Mutating a minibinder against a PIN domain-containing protein from Mesorhizobium

Target sequence: MADPLVDNDVVLKVCCYGLDAALITTLAKYGGTPAMLPLARYVVLGRIKRDRSLQSQETALAALERVLKDLGIVEPDEAEIHLAASFEAAAQARNLELDGGESQLLAILISRGLKLLITGDKRAVRAIEELAADKLTCGSIACLEQLIATILAQLGPVVLRQHICAEPAADRALTACFACRSSVIDLASIEEGLRSYIADLRKVASKVLVGANDLSGLVA

Starting binder, 87 residues: SDVTEFLRRILRKAYEQLLEEYDDDDDDDDRERRRRFSERLERLNARTLRRLLRALQRDARDFSNSEAANAYEDKIREIVRRFRRRR

In silico complex, binder last:
């Protein structure tokens, strides 16, 4: 698999959870070094510094500094900027949620024939389905829950839950899936929660969303 | 033109996310800095905006987290001044 693209929200949440090493090792297992946009560092840094709900800003900042050493960089060329601008304009015209970073990553994904974009924004997944499903290989888009399910298989539920529940405000869906207010760890319940969120997203993004509940099937 | 506005939006968003002051109180200085930054971007043509974007992308890994917002702002001033002289 060519290097998977990751958006700002994935990088942000992975850093907030201190899962920077897990992101890199998990994706290396399945096809390469994840890559981000050059300006993503500034966006993620600013969001960490502004987020009053984090339990540990220090953990997130340290994870960001570590992961920046391992993440690849994809810089859009002039044609990709034009394509990104057209996707953003089309999204606005249809009242869909696709921001400039997501538009650039989508343009790069299509233009370079890449295999995977991981996004933490469910609204972006819906927008990509509406705007670009006919331009993408089926199953080219993964959501955060699919990434987390893949990391779960690697780290197991005890270790991963410690990371997720250390930052209960970072992602409400994940906090619910990992039952952060409960003292009992139940792998089957965690997996069912993740599957439920993925299934809901698949209802509106059946063509572009990865068909499996994790990313392990993308190794080829 | 559509590309020009797109470039302004992504540069503006990155700058706005970097502003270090966010708390419960409104920060009039941050709002004024955002306004002035937006006004500066409005005066740049697409070629200069692309060059600014490329220069910021080249430097993206060089800054410490503690320096990033001030370095970003200072870099923008430096690059914009260099590009204005080359018009």
């Amino acid at each position: 698999m060519a290097d998977p693209l990751v958006d700002n929200d994935v990088v942000l949440k992975v850093c907030c959870y201190g899962l920077d090493a897990a992101l890199i090792t998990t994706l290396a297992k399945y096809g390469g070094t994840p890559a981000m946009l050059p300006l993503a560092r500034y966006v993620v840094l600013g969001r960490i510094k502004r987020d009053r709900s984090l339990q540990s800003q220090e953990t997130a900042l340290a994870a960001l500094e570590r992961v920046l050493k391992d993440l690849g960089i994809v810089e859009p060329d002039e044609a990709e900027i034009h394509l990104a601008a057209s996707f953003e304009a089309a999204a606005q015209a249809r009242n869909l949620e696709l921001d400039g970073g997501e538009s650039q990553l989508l343009a790069i994904l299509i233009s370079r024939g890449l295999k995977l974009l991981i996004t933490g924004d469910k609204r972006a997944v819906r927008a990509i389905e509406e705007l670009a499903a006919d331009k993408l290989t089926c199953g080219s888009i993964a959501c955060l829950e699919q990434l987390i399910a893949t990391i779960l298989a690697q780290l197991g539920p005890v270790v991963l839950r410690q990371h997720i529940c250390a930052e209960p405000a970072a992602d409400r869906a994940l906090t619910a899936c990992f039952a952060c207010r409960s003292s009992v760890i139940d792998l089957a319940s965690i997996e069912e929660g993740l599957r439920s969120y993925i299934a809901d997203l698949r209802k509106v993004a059946s063509k572009v969303l990865v068909g499996a509940n994790d990313l392990s099937g993308l190794v080829a | 033109s559509d590309v020009t506005e797109f470039l302004r939006r992504i540069l503006r968003k990155a700058y706005e996310q970097l502003l270090e002051e966010y708390d419960d109180d409104d920060d009039d200085d941050d709002r004024e800095r955002r306004r002035r930054f937006s006004e500066r971007l409005e005066r740049l043509n697409a070629r200069t905006l692309r060059r600014l974007l490329r220069a910021l992308q080249r430097d993206a890994r060089d800054f410490s987290n503690s320096e990033a917002a001030n370095a970003y702002e200072d870099k923008i001033r430096e690059i914009v001044r260099r590009f204005r002289r080359r018009r």

All structures and binding effects here are model predictions, and experiments might show something different.

Round 1. With F6->Y and I10->S, the binder is expected to bind far less tightly. In the parent, the starting design, F6 on helix 1 nestles among target I81, A84, A85, E88, G100, S103 and Q104, while I10 grazes target L39 and Q104. The mutant cannot be placed reliably. The tyrosine hydroxyl may not fit that snug site, and serine gives up nonpolar surface nearby, but either could be responsible.

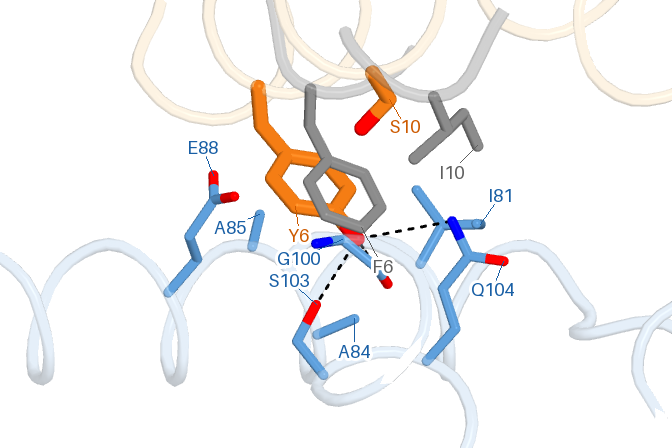
F6->Y and I10->S near target I81, A84, A85, E88, G100, S103 and Q104, with old side chains gray, new ones orange and target residues blue. The close-ups each come from a single predicted structure, whose polar contacts are dashed; the description keeps to bonds found in a majority of the models.

Round 2. In the event of L11->W and A14->T, affinity will probably decrease. On helix 1, L11 has no regular partner on the target, and A14 only brushes target L39. The mutant has no dependable pose, and such sparse contacts explain little. A bulky indole or a β-branched threonine could disturb the binder's own helix packing.

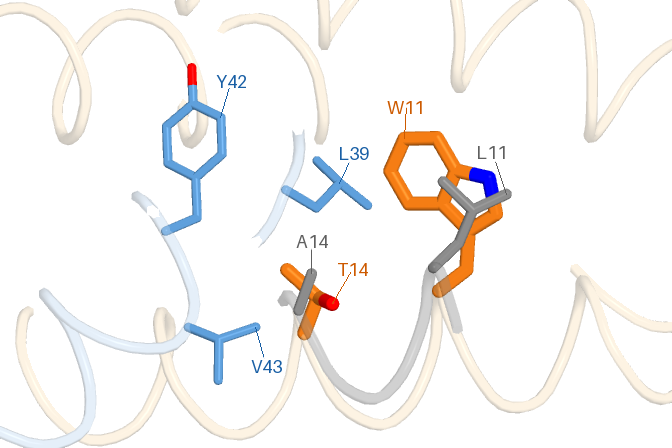
L11->W and A14->T beside target L39, Y42 and V43.

Round 3. Carrying A60->E and A68->G, the design is probably a weaker binder than the parent. A60, on helix 3, lies against target P38 and hydrogen-bonds through its backbone to target R41; A68, on helix 4, makes no lasting contact. The mutant's placement is uncertain. Glutamate may be too large for so close an approach, and glycine tends to loosen a helix.

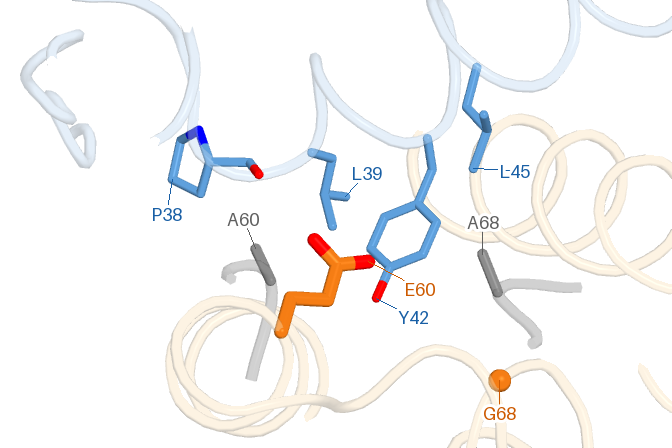
A60->E and A68->G with target P38, L39, Y42 and L45.

Round 4. For L18->Y and A68->V, predicted affinity is diminished relative to the parent. L18, on helix 1, rests on target Y42, and no clear binding mode emerges once it is replaced. A ring may crowd a spot that suits leucine, although valine, a poorer helix former than alanine, could also contribute.

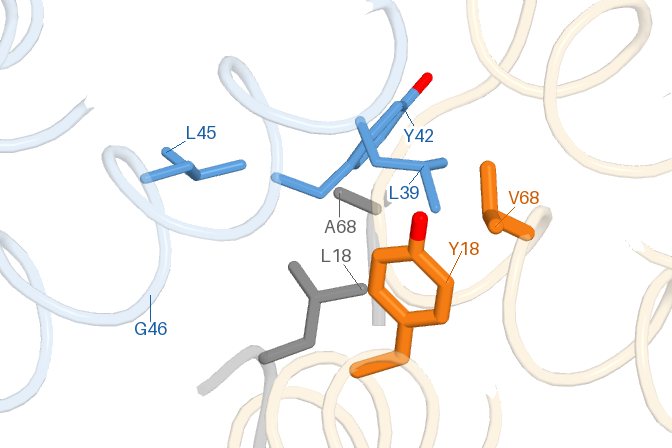
L18->Y and A68->V near target L39, Y42, L45 and G46.

Round 5. If K13->H and R50->H are introduced, the target should find the binder an essentially unchanged partner. On helix 1, position 13 trades a salt bridge with target D99 for packing on target V43. On helix 3, position 50 loses its salt bridge to target E78 but still lies against it and now reaches I81. Binder L7 and I10 also gain contacts, while binder Q57 leaves target E75. New packing plausibly offsets the lost charge pairs. The starting design remains the parent.

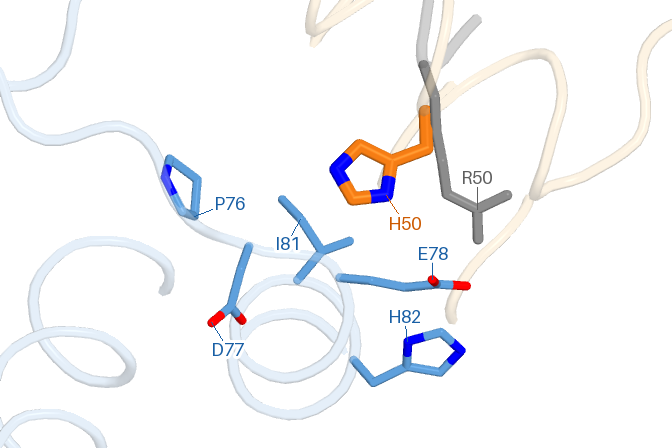
R50->H among target P76, D77, E78, I81 and H82.

Round 6. With L18->I and Q57->L, the binder is expected to bind less tightly. Binder Q57, on helix 3, lies across target P38, L39 and E75, and the mutant cannot be positioned with confidence. Leucine offers the acidic E75 no polar partner, while isoleucine at 18 may fit target Y42 less well.

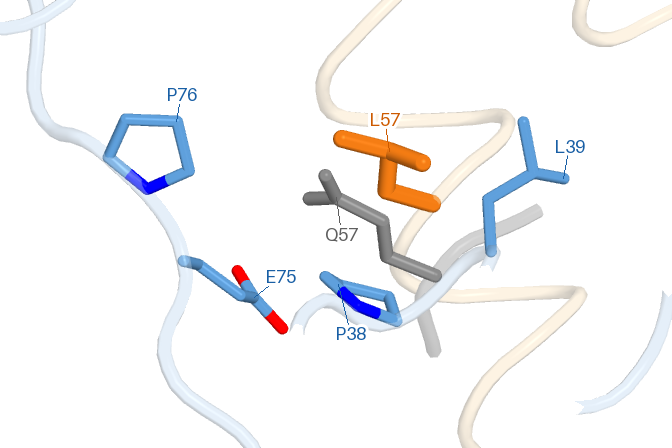
Q57->L facing target P38, L39, E75 and P76.

Round 7. With Q17->E and L53->F in place, affinity will probably increase. Q17, on helix 1, touches target V43 and hydrogen-bonds to target R50. Glutamate keeps both partners and forms salt bridges with target R47 and R50, a natural match for this basic patch. On helix 3, L53 only skims target L39 and I81, whereas phenylalanine packs against both. Binder R54 also picks up a salt bridge to target E78, although binder N65 loses its hydrogen bond to target R41. Either mutation could supply the gain, and both pass into the new parent.

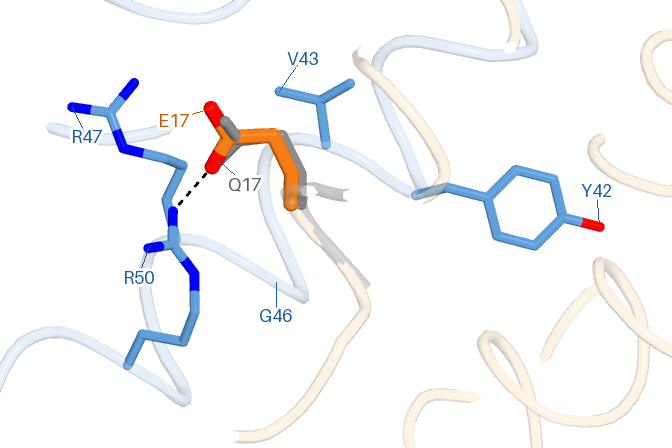
Q17->E with target Y42, V43, G46, R47 and R50.

Round 8. Carrying Y22->L and F63->Q, the design is probably a much weaker binder than the parent. Both are loop positions: Y22 leans on target R52, and F63 covers target R41, Y42 and L45. The mutant finds no convincing pose. Aromatic faces suit arginine and nonpolar neighbors, so losing two rings together may strip away useful packing.

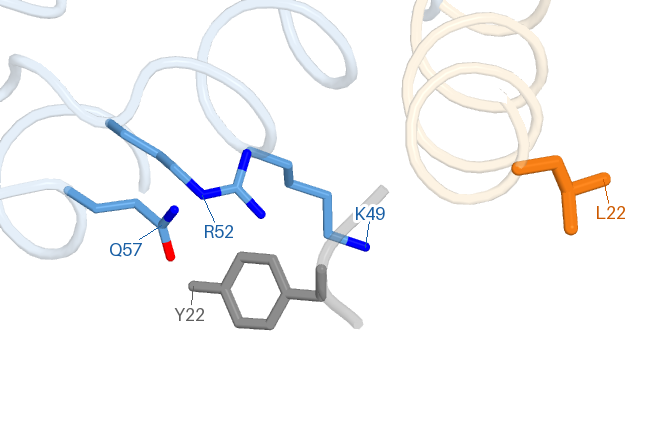
Y22->L, with the variant laid onto the parent's pose, near target K49, R52 and Q57.

Round 9. For E20->L and I79->F, predicted affinity improves over the parent. Loop position 20 gives up a salt bridge with target K49 and instead lies along target R50, whose aliphatic stem can accommodate leucine. Binder Q57 gains a hydrogen bond to target E75. Position 79, on helix 4, has no persistent target contact before or after, so any contribution is presumably indirect. Both mutations are carried forward.

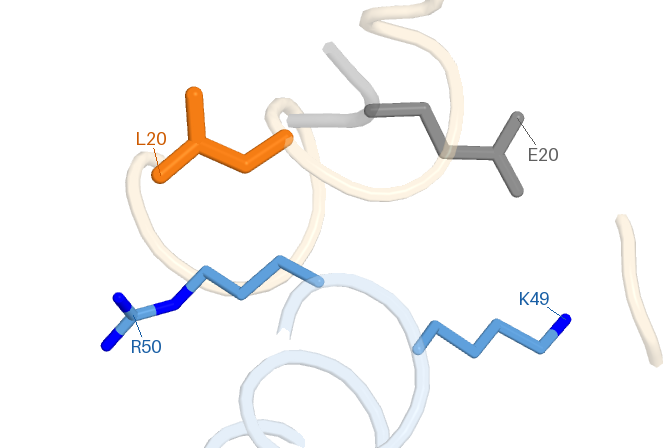
E20->L beside target K49 and R50.

Round 10. If A14->M and F63->G are introduced, the target will likely find the binder a looser partner. Methionine reaches target L39 and Y42, where alanine now only brushes V43. Glycine, however, forfeits the packing of F63 on target R41, Y42, L45, L64 and L68, leaving a backbone hydrogen bond to R41. Binder I10 also slips off target Q104. The lost ring and a more flexible loop may outweigh whatever methionine adds.

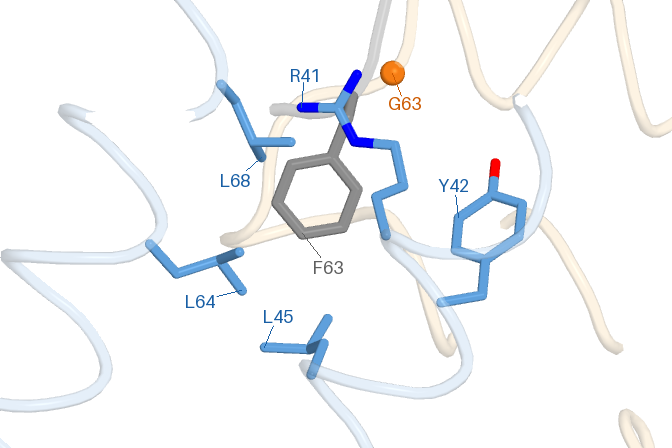
F63->G with target R41, Y42, L45, L64 and L68.

Round 11. With D23->T and R50->M, the binder is expected to bind less tightly. The loop loses a backbone hydrogen bond from position 23 to target R52. Methionine at 50 packs on target E78 and I81 but cannot make arginine's salt bridge, and binder R54 and Q57 lose their bonds to target E78 and E75. Since histidine at 50 is tolerated in round 5, the wider loss of polar contacts seems a likelier cause than that one bridge.

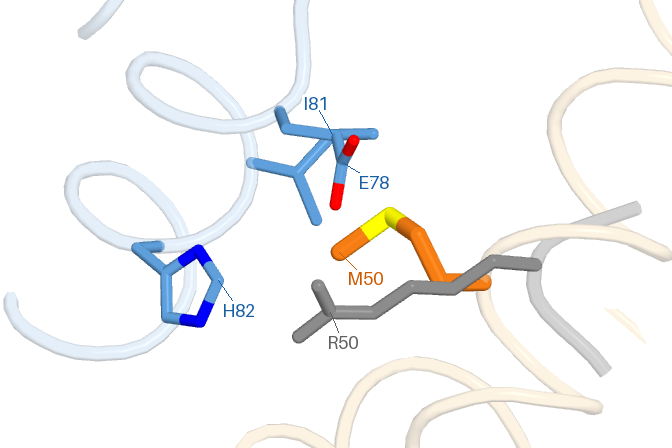
R50->M near target E78, I81 and H82.

Round 12. In the event of E21->Q and A68->Y, affinity will probably decrease. Loop position 21 has no stable target contact as either residue. A68 by now sits against target Y42, and tyrosine loses that contact, perhaps because it is too large to tuck in. Removing the charge at 21 may matter too.

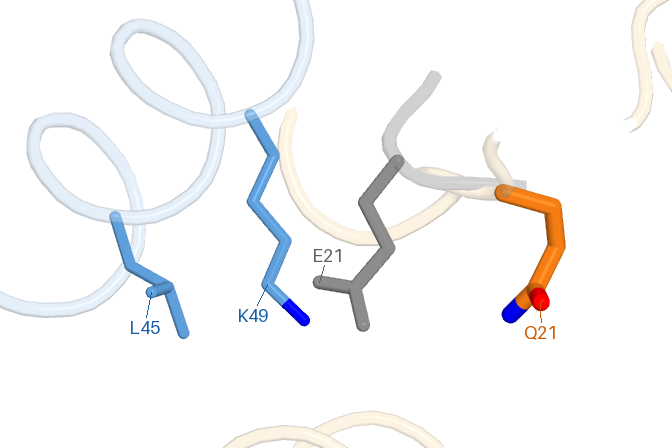
E21->Q near target L45 and K49.

Round 13. Carrying L56->W and Q57->K, the design is probably a far weaker binder than the parent. On helix 3, L56 lightly touches target L39 and Y42, while Q57 packs on target P38, L39 and E75 and hydrogen-bonds to the last. Lysine might in principle pair with E75, yet the mutant has no trustworthy pose. Tryptophan's bulk or lysine's length could prevent the helix from seating.

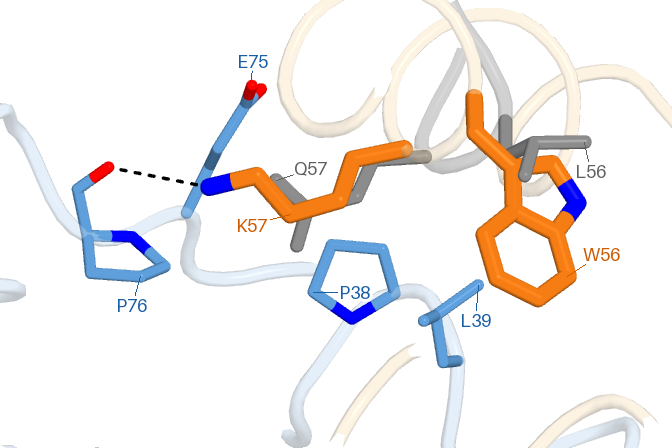
L56->W and Q57->K facing target P38, L39, E75 and P76.

Round 14. For L7->P and A68->G, predicted affinity is greatly diminished, and the pose is unresolved. L7 only grazes target I81, but proline is likely to disrupt helix 1 right beside the well-embedded F6. Glycine at 68 also removes the methyl group that meets target Y42.

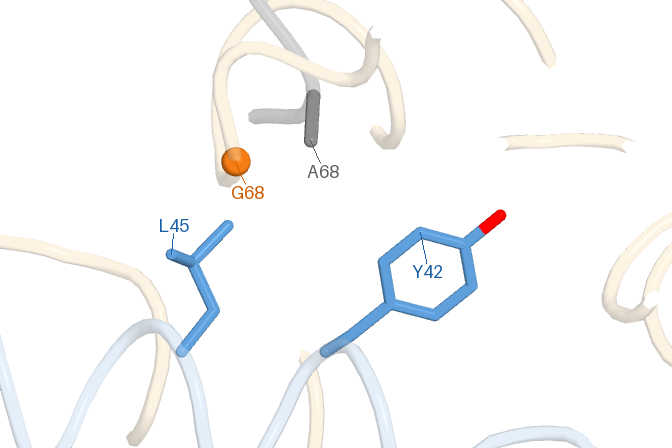
A68->G beside target Y42 and L45.

Round 15. If V3->T and Q57->N are introduced, the target should find the binder a tighter partner. Threonine, on helix 1, keeps valine's contact with target H82. Asparagine still packs on target P38, L39 and E75, though without the hydrogen bond. Binder L7, L18 and F53 gain packing on target I81, L45 and P76, respectively, while binder F63 leaves target L45 and L68 and binder R61 loses a salt bridge to target E75. The shorter amide may let the helices settle closer, but the two mutations cannot be separated. Both are kept.

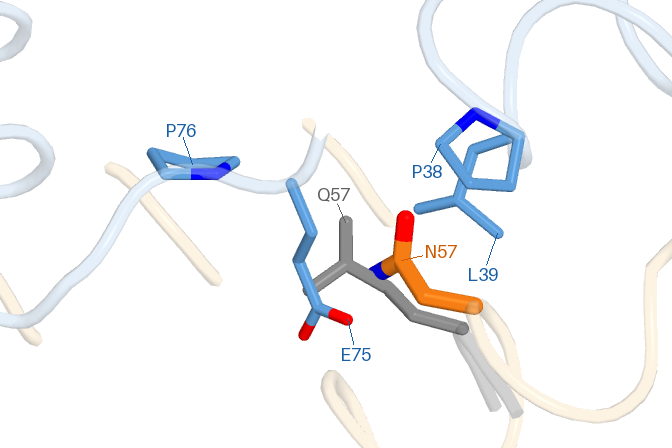
Q57->N with target P38, L39, E75 and P76.

The best design is that of round 15, predicted to bind far better than the start. It carries V3->T, Q17->E, E20->L, L53->F, Q57->N and I79->F.

Final sequence: SDTTEFLRRILRKAYEELLLEYDDDDDDDDRERRRRFSERLERLNARTLRRLFRALNRDARDFSNSEAANAYEDKIREFVRRFRRRR

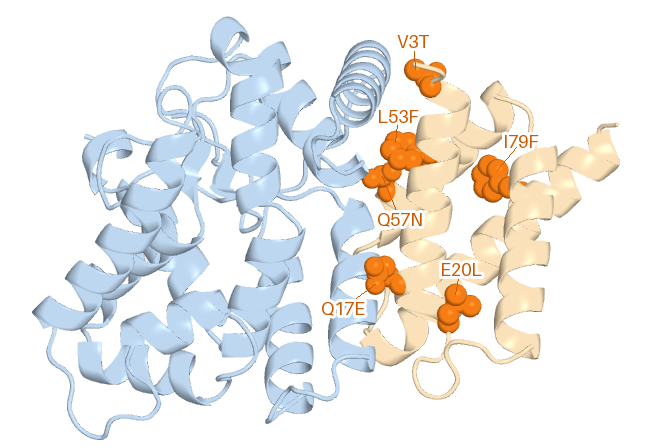
The final complex, with the target pale blue, the binder pale orange and side chains that differ from the start as orange spheres.

Since every round changes two residues, individual preferences remain inferences. The predictions favor nonpolar anchors: binder F6 in the site around target A84, A85 and G100, F53 over target L39, P76 and I81, and L18 on target Y42 and L45. They also favor keeping rings at binder 22 and 63, although F63 ends up contributing only a backbone hydrogen bond to target R41.

Around these, the models favor complementary charge: binder E17 against target R47 and R50, binder R9 against target E88, and binder R50 and R54 toward the acidic patch of target E75 and E78. Close to target P38 and Y42, they prefer compact side chains, with a short amide at binder 57 and alanine at 60 and 68. They argue against added bulk at binder 56, 60 and 68, leucine or lysine at 57, and proline or glycine within the contacting helices.